The starting design, an 85-residue minibinder, lay with helices 1 and 4 against an HTH arsR-type domain-containing protein from Bacteria candidate phyla.

Target sequence: MRDLKTAVRYLFISKVRIKVLRLFFLHPDVPYHIRGVVREVGEEINAVRRELLRLEHIRLLKSERKGNRLYFTLIDTFPFFDELLSIVYKTYGLGGEIIRCQKELGDVKYALLTKSYTKGIKTGMQDIDLLLIGKVNVPALTAAVQRAERQTGREINYTVLKESEFILRKKRRDVFVLGMLSGSKVMLIGDEDELVL

Starting binder sequence: DLIREQLLLAFEVFPAFFSPFEEFAEDFERLMEAIKSDGDGNYDDLREAFEELREKVRGKDDDDLSFRDLRIFLRFVARFLSKEQ

The predicted pose of the binder on its target:
Amino acid sequence: MRDLKTAVRYLFISKVRIKVLRLFFLHPDVPYHIRGVVREVGEEINAVRRELLRLEHIRLLKSERKGNRLYFTLIDTFPFFDELLSIVYKTYGLGGEIIRCQKELGDVKYALLTKSYTKGIKTGMQDIDLLLIGKVNVPALTAAVQRAERQTGREINYTVLKESEFILRKKRRDVFVLGMLSGSKVMLIGDEDELVL
Amino acid sequence: DLIREQLLLAFEVFPAFFSPFEEFAEDFERLMEAIKSDGDGNYDDLREAFEELREKVRGKDDDDLSFRDLRIFLRFVARFLSKEQ
């Protein structure tokens, strides 16, 4: 059994790392210098510095000098990159809010975060962040989205489709639907294999 | 070595996102200690500790979202470990 000092130290280190990971994964297109990270995560600067350098050493982050400051960004070739991205987006922000209030959202068959939202990958069309398929309680969804916007500082665009409309568009190979189903996505509700079938 | 450091990050981070973190804290500690004691690309101790954790999680309720994500994570780690053989 771990002693108390070890358990407390472990939990503290995990908290700083979690906050830093959240920052970078939830803002994939924003480079941060050290003091910018400190401001956003609200942790001690030496702890933040140590974490940034460790994440750079293991090649989850890279740094680039711009002017007199060193800026950090994610490296998407990290071996567990998609798995880390998925868990961050399911446990915090928009994904976390949708999962947390799932039963208040109505009869939702599928809910997913798009590659435009999670990775900044444009599809060449009007990109949305969140797709829900089913009979949705719109007031509950609006409240969940608003909470997520306050948490993350990101404007969120979403679309709701009835299941019958989704099935029809998929059969017609509608470019909008196919674009959202192709490639990377984070499933919040429902099974991806059933979705793409 | 870089692969060991990457595995340590994964095993430090994933349990912090799970609601019943305390339940698995000892199991993840054993995994992390196995990574630290293994060297030169040898993952035998890690694989043994990992399989013990997979058995423990297999018996948990599928309806709990935390255990579903943990099972998904463990499946990816299993694939990673088999490729490093």
């Amino acid at each position: 059994m771990r002693d108390l000092k070890t358990a407390v130290r472990y939990l503290f280190i995990s908290k700083v790392r979690i906050k830093v990971l959240r920052l970078f994964f939830l803002h994939p297109d924003v480079p941060y210098h050290i003091r910018g990270v400190v401001r956003e995560v609200g942790e001690e600067i030496n702890a933040v510095r140590r974490e940034l350098l460790r994440l750079e050493h293991i090649r989850l982050l890279k740094s680039e000098r711009k002017g007199n400051r060193l800026y950090f960004t994610l490296i998407d070739t990290f071996p567990f990159f998609d798995e880390l991205l998925s868990i961050v987006y399911k446990t915090y922000g928009l994904g976390g809010e949708i999962i947390r209030c799932q039963k208040e959202l109505g009869d939702v068959k599928y809910a997913l975060l798009t590659k435009s939202y999670t990775k900044g990958i444009k599809t060449g069309m009007q990109d949305i962040d969140l797709l829900l398929i089913g009979k949705v309680n719109v007031p509950a969804l609006t409240a969940a989205v608003q909470r997520a916007e306050r948490q993350t500082g990101r404007e969120i665009n979403y679309t709701v489709l009835k299941e019958s409309e989704f099935i029809l568009r998929k059969k017609r190979r509608d470019v909008f639907v196919l674009g959202m189903l192709s490639g990377s996505k984070v499933m919040l509700i429902g099974d991806e294999d059933e979705l793409v079938l | 070595d870089l692969i060991r450091e990457q595995l340590l990050l994964a095993f430090e981070v994933f349990p912090a996102f799970f609601s019943p973190f305390e339940e698995f804290a000892e199991d993840f500690e054993r995994l992390m200690e196995a990574i630290k004691s293994d060297g030169d690309g040898n993952y035998d101790d890690l694989r043994e500790a990992f399989e013990e954790l997979r058995e423990k999680v297999r018996g948990k309720d599928d309806d709990d979202l935390s255990f579903r994500d943990l099972r998904i994570f463990l499946r990816f780690v299993a694939r990673f470990l088999s490729k490093e053989q």

Helix 1 covered a largely nonpolar target surface that included I18, L21, I58, F78, F80 and I87. Binder E12 and D69 formed salt bridges with target R17 and K90, respectively. All structures and changes in binding described here were computed, and none was measured. Each candidate was made from and compared with the best binder so far, called the reference.

The first candidate carried L2->F, at a helix 1 leucine that rested against target I58 and R59. Predicted affinity was lower. No reliable pose emerged, so the contacts could not explain the loss, and the starting design remained the reference.

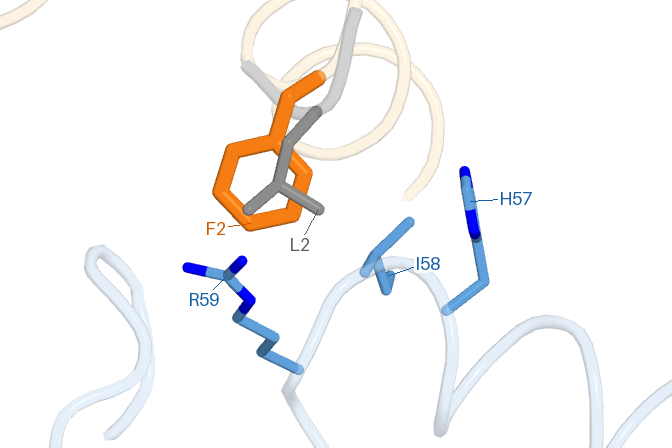
L2->F near target H57, I58 and R59, with the old side chain in gray, the new one in orange and target residues in blue. In every panel, a dashed line is a polar contact in that particular model; a bond that most other predictions lack is treated as absent in the text.

F76->A removed a helix 4 ring that lay against target E83. The modelled interface improved, and this candidate became the reference. Alanine still touched target E83, while binder V77 gained contact with target F80 and binder F80 with target P79. The smaller side chain probably let helix 4 settle more closely.

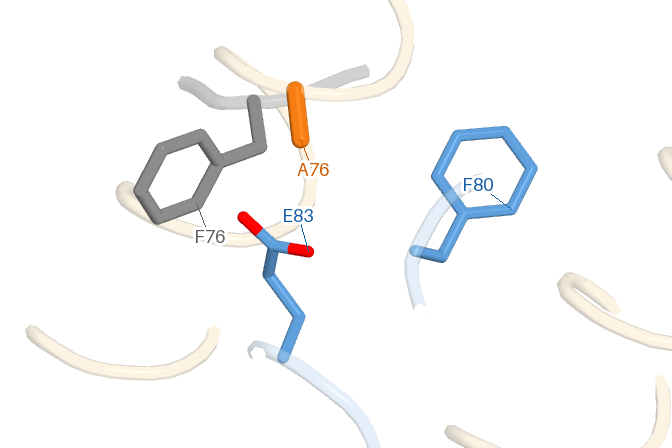
F76->A beside target F80 and E83.

In a binder loop, F18->N replaced a phenylalanine in contact with target I87. The mutation was predicted to be deleterious. Asparagine found no lasting partner and the binder adopted a different pose, suggesting that a small polar amide could not replace the ring on this nonpolar patch.

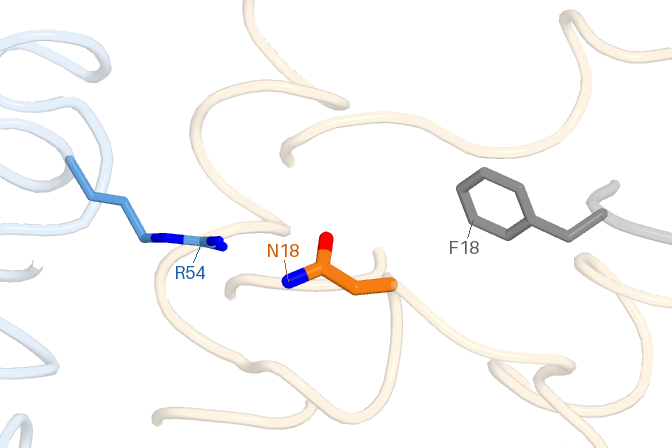
F18->N with target R54, the old binder superimposed on the new pose.

L65->Q altered a helix 4 leucine that had no persistent target contact in the reference. Predicted affinity was essentially unchanged, and leucine was kept. Glutamine grazed target K90, against which binder D69 no longer packed. Binder F21 reached target Y10 and binder R79 paired with target E83, so gains and losses may have balanced.

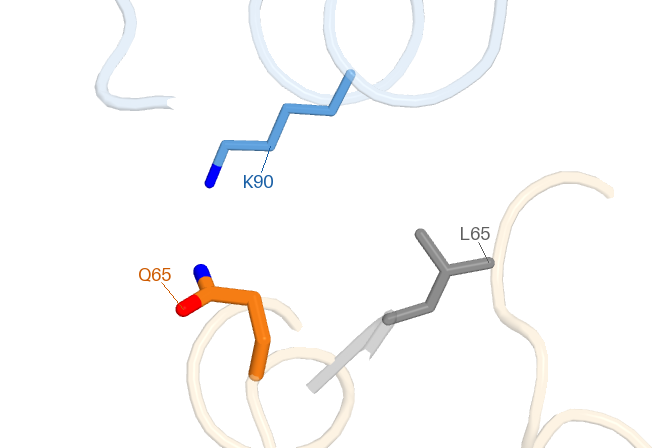
L65->Q near target K90, with the old binder overlaid on the new pose.

E26->D shortened a helix 2 side chain that only brushed target R2. It was predicted to be neutral and was not retained. Aspartate kept the charge but made no stable contact, implying that the original touch contributed little.

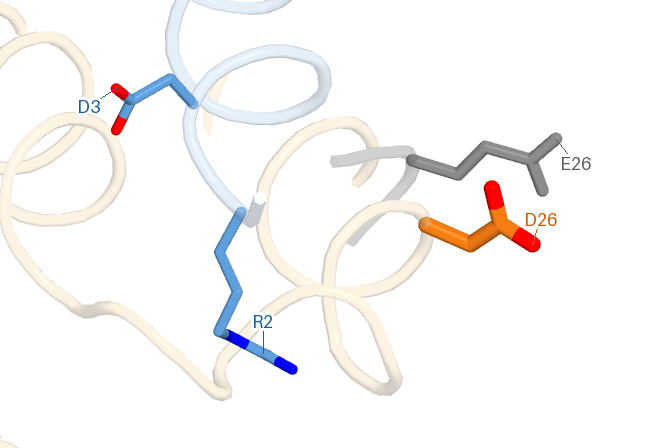
E26->D with target R2 and D3.

L9->F enlarged a helix 1 residue nestled among target R17, L55, I58 and F78. Predicted affinity was much higher, and the mutation joined F76->A in the reference. The ring kept those partners and added target L21 and L60, apparently filling a hydrophobic pocket more completely. Binder E5, F14 and F17 gained contacts with target H57, F80 and L21, respectively, although binder A16 lost its packing against target I18.

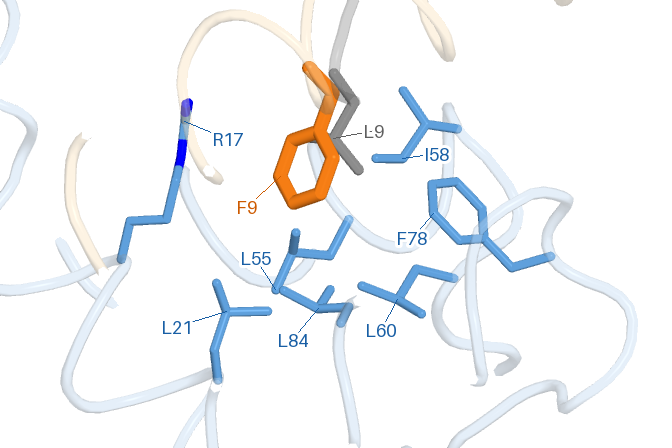
L9->F among target R17, L21, L55, I58, L60, F78 and L84.

F11->L/A16->G changed two helix 1 residues, the first skimming target Y10 and the second resting on target I13. The modelled interface deteriorated. Leucine made no lasting contact, glycine only grazed target I18, and binder F14 lost target F80. Glycine may have loosened the helix, but neither mutation was tested alone.

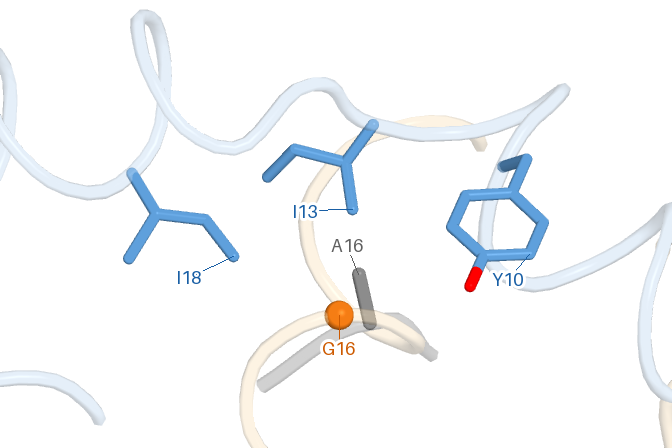
A16->G near target Y10, I13 and I18.

F14->G/F73->I replaced a helix 1 ring touching target F80, E83, L84 and I87, together with a helix 4 ring touching target F80. Predicted affinity was far lower, and the binder could not be placed with confidence. Lost aromatic packing was a plausible cause, though this candidate could not separate the two mutations.

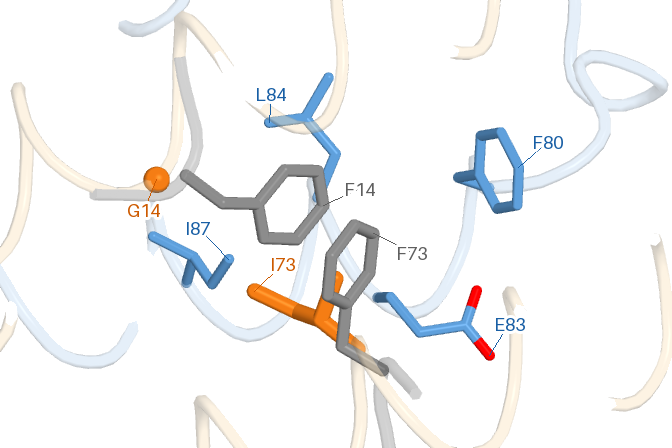
F14->G/F73->I with target F80, E83, L84 and I87.

E5->I exchanged a helix 1 glutamate that lay against target H57 and hydrogen-bonded to it. This was predicted to be strongly deleterious. Isoleucine held no target contact, the pose shifted, and binder F18 and F73 lost target T91 and F80, respectively. The hydrogen bond, which an isoleucine side chain cannot make, may have helped position the helix.

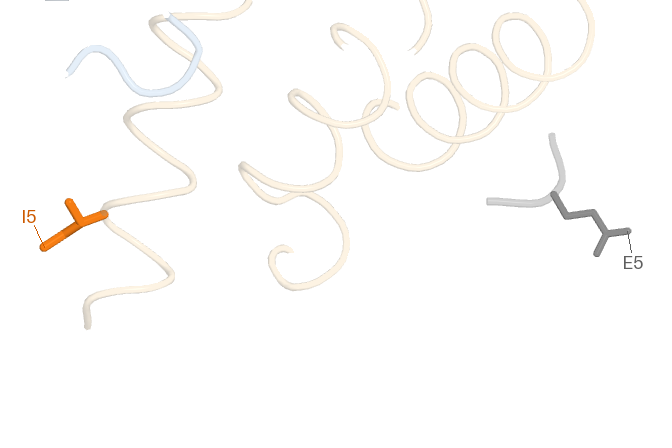
E5->I, with the old binder superimposed on the new pose.

F28->Y added a hydroxyl to a helix 2 ring in marginal contact with target Y10. The modelled interface was about as favorable as before, and the reference stood. Tyrosine did not engage the target. Binder F17 traded target L21 for T91 and Y92, while binder F18 lost target I87 and T91, changes that perhaps offset one another.

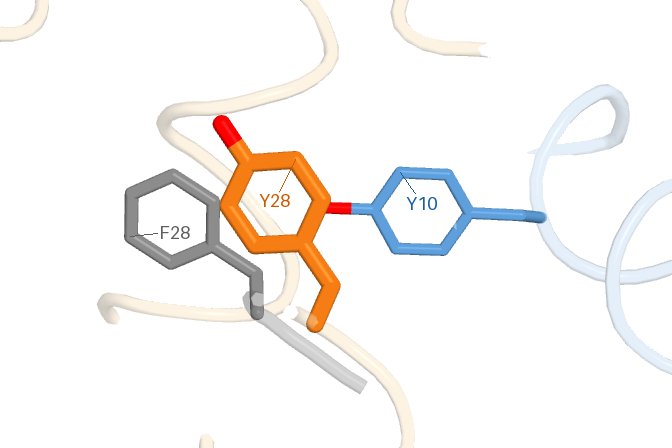
F28->Y near target Y10.

F14->G, now alone, removed the ring that met target F80, E83, L84 and I87. The modelled interface deteriorated sharply. Glycine kept none of these contacts, and binder L7 and F73 also lost target F80, with F73 moving onto target I87. This mutation thus sufficed for a large predicted loss, probably because the ring organized the packing around it.

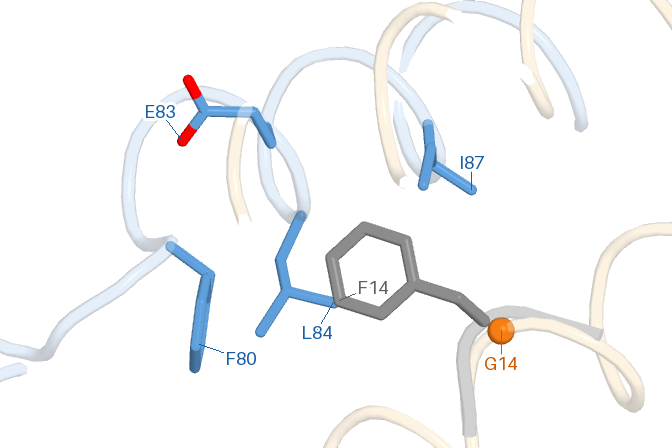
F14->G beside target F80, E83, L84 and I87.

On helix 2, A25->E replaced an alanine lying against target Y10. The candidate had lower predicted affinity. Glutamate merely brushed target R2, and binder F14 and F18 lost target F80 and T91, respectively. A longer, charged side chain seemed less suited than a methyl group to the space beside the tyrosine.

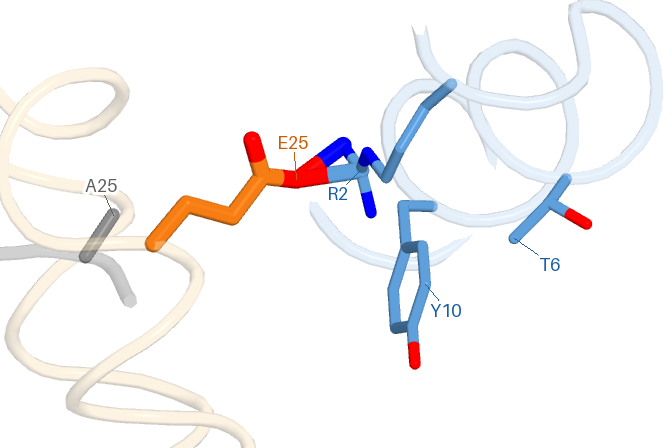
A25->E with target R2, T6 and Y10.

P15->V/F73->L altered a helix 1 proline touching target Y10 and the helix 4 ring on target F80. The pair was predicted to be highly deleterious. Valine still met target Y10, but leucine only skimmed target E83, and binder E5, F9 and F14 lost target H57, F78 and F80, respectively. Altered backbone geometry, loss of the ring, or both may have outweighed the contacts gained elsewhere.

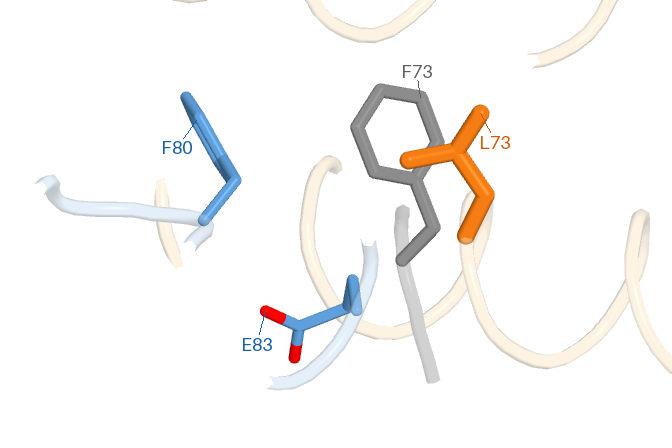
F73->L near target F80 and E83.

F28->L/M32->R changed two helix 2 residues that each lightly touched target Y10. Predicted affinity was lower. Neither replacement held a target contact, and binder E5 lost target H57 as the contacts of binder F17 and F18 rearranged. Disturbed packing within the binder was possible, but the contacts gave no clear explanation.

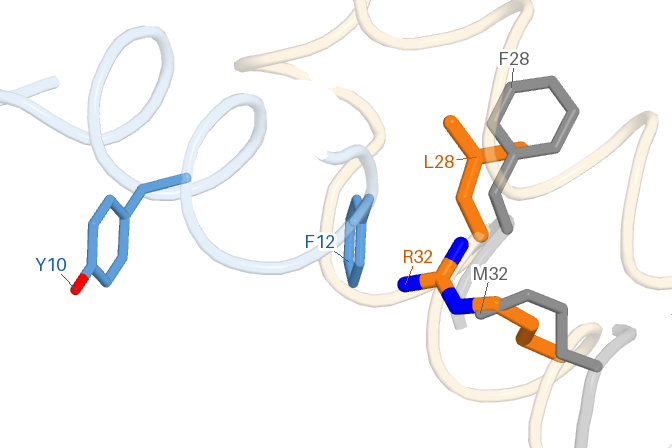
F28->L/M32->R with target Y10 and F12.

V13->A trimmed a helix 1 valine in loose contact with target I13, R17, L21 and L84. The modelled interface deteriorated. Alanine grazed only target I13, and binder F18 and F73 lost target T91 and F80, respectively. The valine's light contacts may together have provided useful filling.

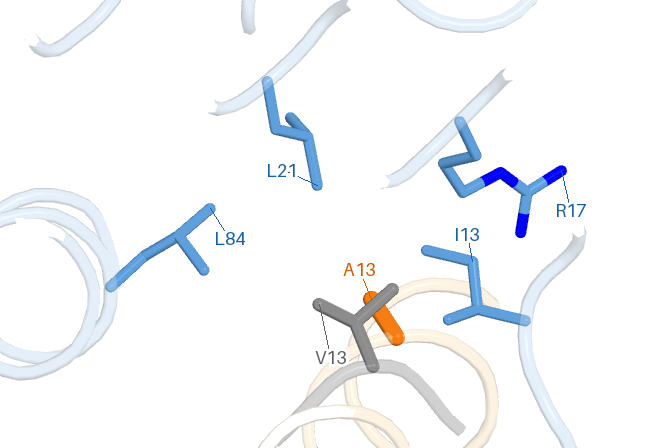
V13->A among target I13, R17, L21 and L84.

F21->L replaced a helix 2 ring that just reached target I87. It was predicted to be deleterious. Leucine had no stable partner on the target, binder L7 and F73 lost target F80, and binder F18 lost target T91. The ring may have supported neighboring interface residues.

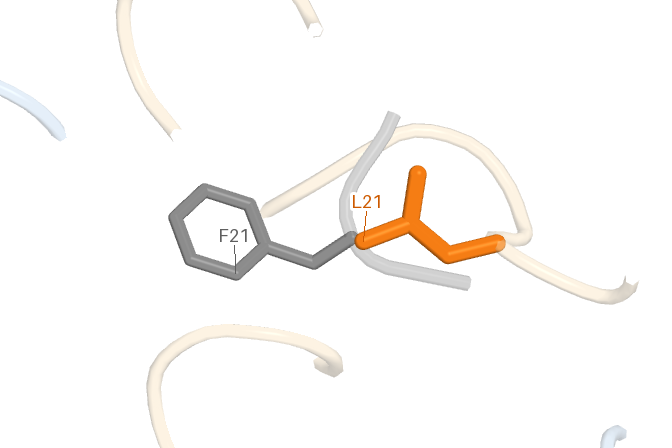
F21->L, with the old binder overlaid on the new pose.

A16->L/R79->K changed the helix 1 alanine on target I13 and a helix 4 arginine with no persistent target contact. Predicted affinity was higher, and both mutations were kept. Leucine lay against target Y10, S14 and I18, lysine stayed unengaged, and binder F9 gained target R54. The added nonpolar packing offered a plausible reason, although neither mutation was isolated.

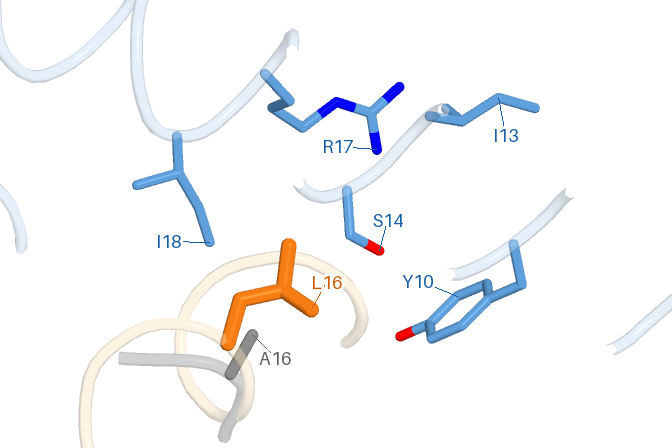
A16->L among target Y10, I13, S14, R17 and I18.

This candidate, carrying L9->F/A16->L/F76->A/R79->K, was the best overall, with a confidently modelled interface and far higher predicted affinity than the starting design.

Final binder sequence: DLIREQLLFAFEVFPLFFSPFEEFAEDFERLMEAIKSDGDGNYDDLREAFEELREKVRGKDDDDLSFRDLRIFLRAVAKFLSKEQ

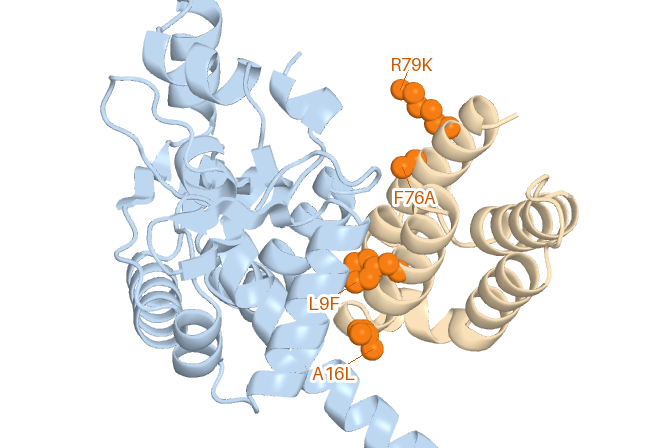
The final complex, with the target in pale blue, the binder in pale orange and side chains that differ from the start as orange spheres.

The predictions favored large hydrophobic side chains along binder helix 1: F9 in the pocket lined by target L21, L55, I58 and F78, and F14 across target F80, L84 and I87. Binder F17, never mutated, covered the adjoining nonpolar surface. Valine was preferred to alanine at binder position 13, and leucine at 16 was favored in combination with K79. Polar binder residues bordered this core, with E5 at target H57, Q6 at the backbone of target I58, E12 at target R17 and R54, and D69 at target K90; of these, only E5 was tested. On helix 4, the models favored a small residue at 76, which packed with binder F73 and V77 around target F80.

The predictions argued most strongly against glycine at binder position 14 and isoleucine at 5, and against both pairs that replaced F73. They also disfavored removing the binder's rings at 18 and 21, or introducing phenylalanine at 2 or glutamate at 25. Modest changes at the peripheral positions 26, 28 and 65, made singly, offered no predicted gain.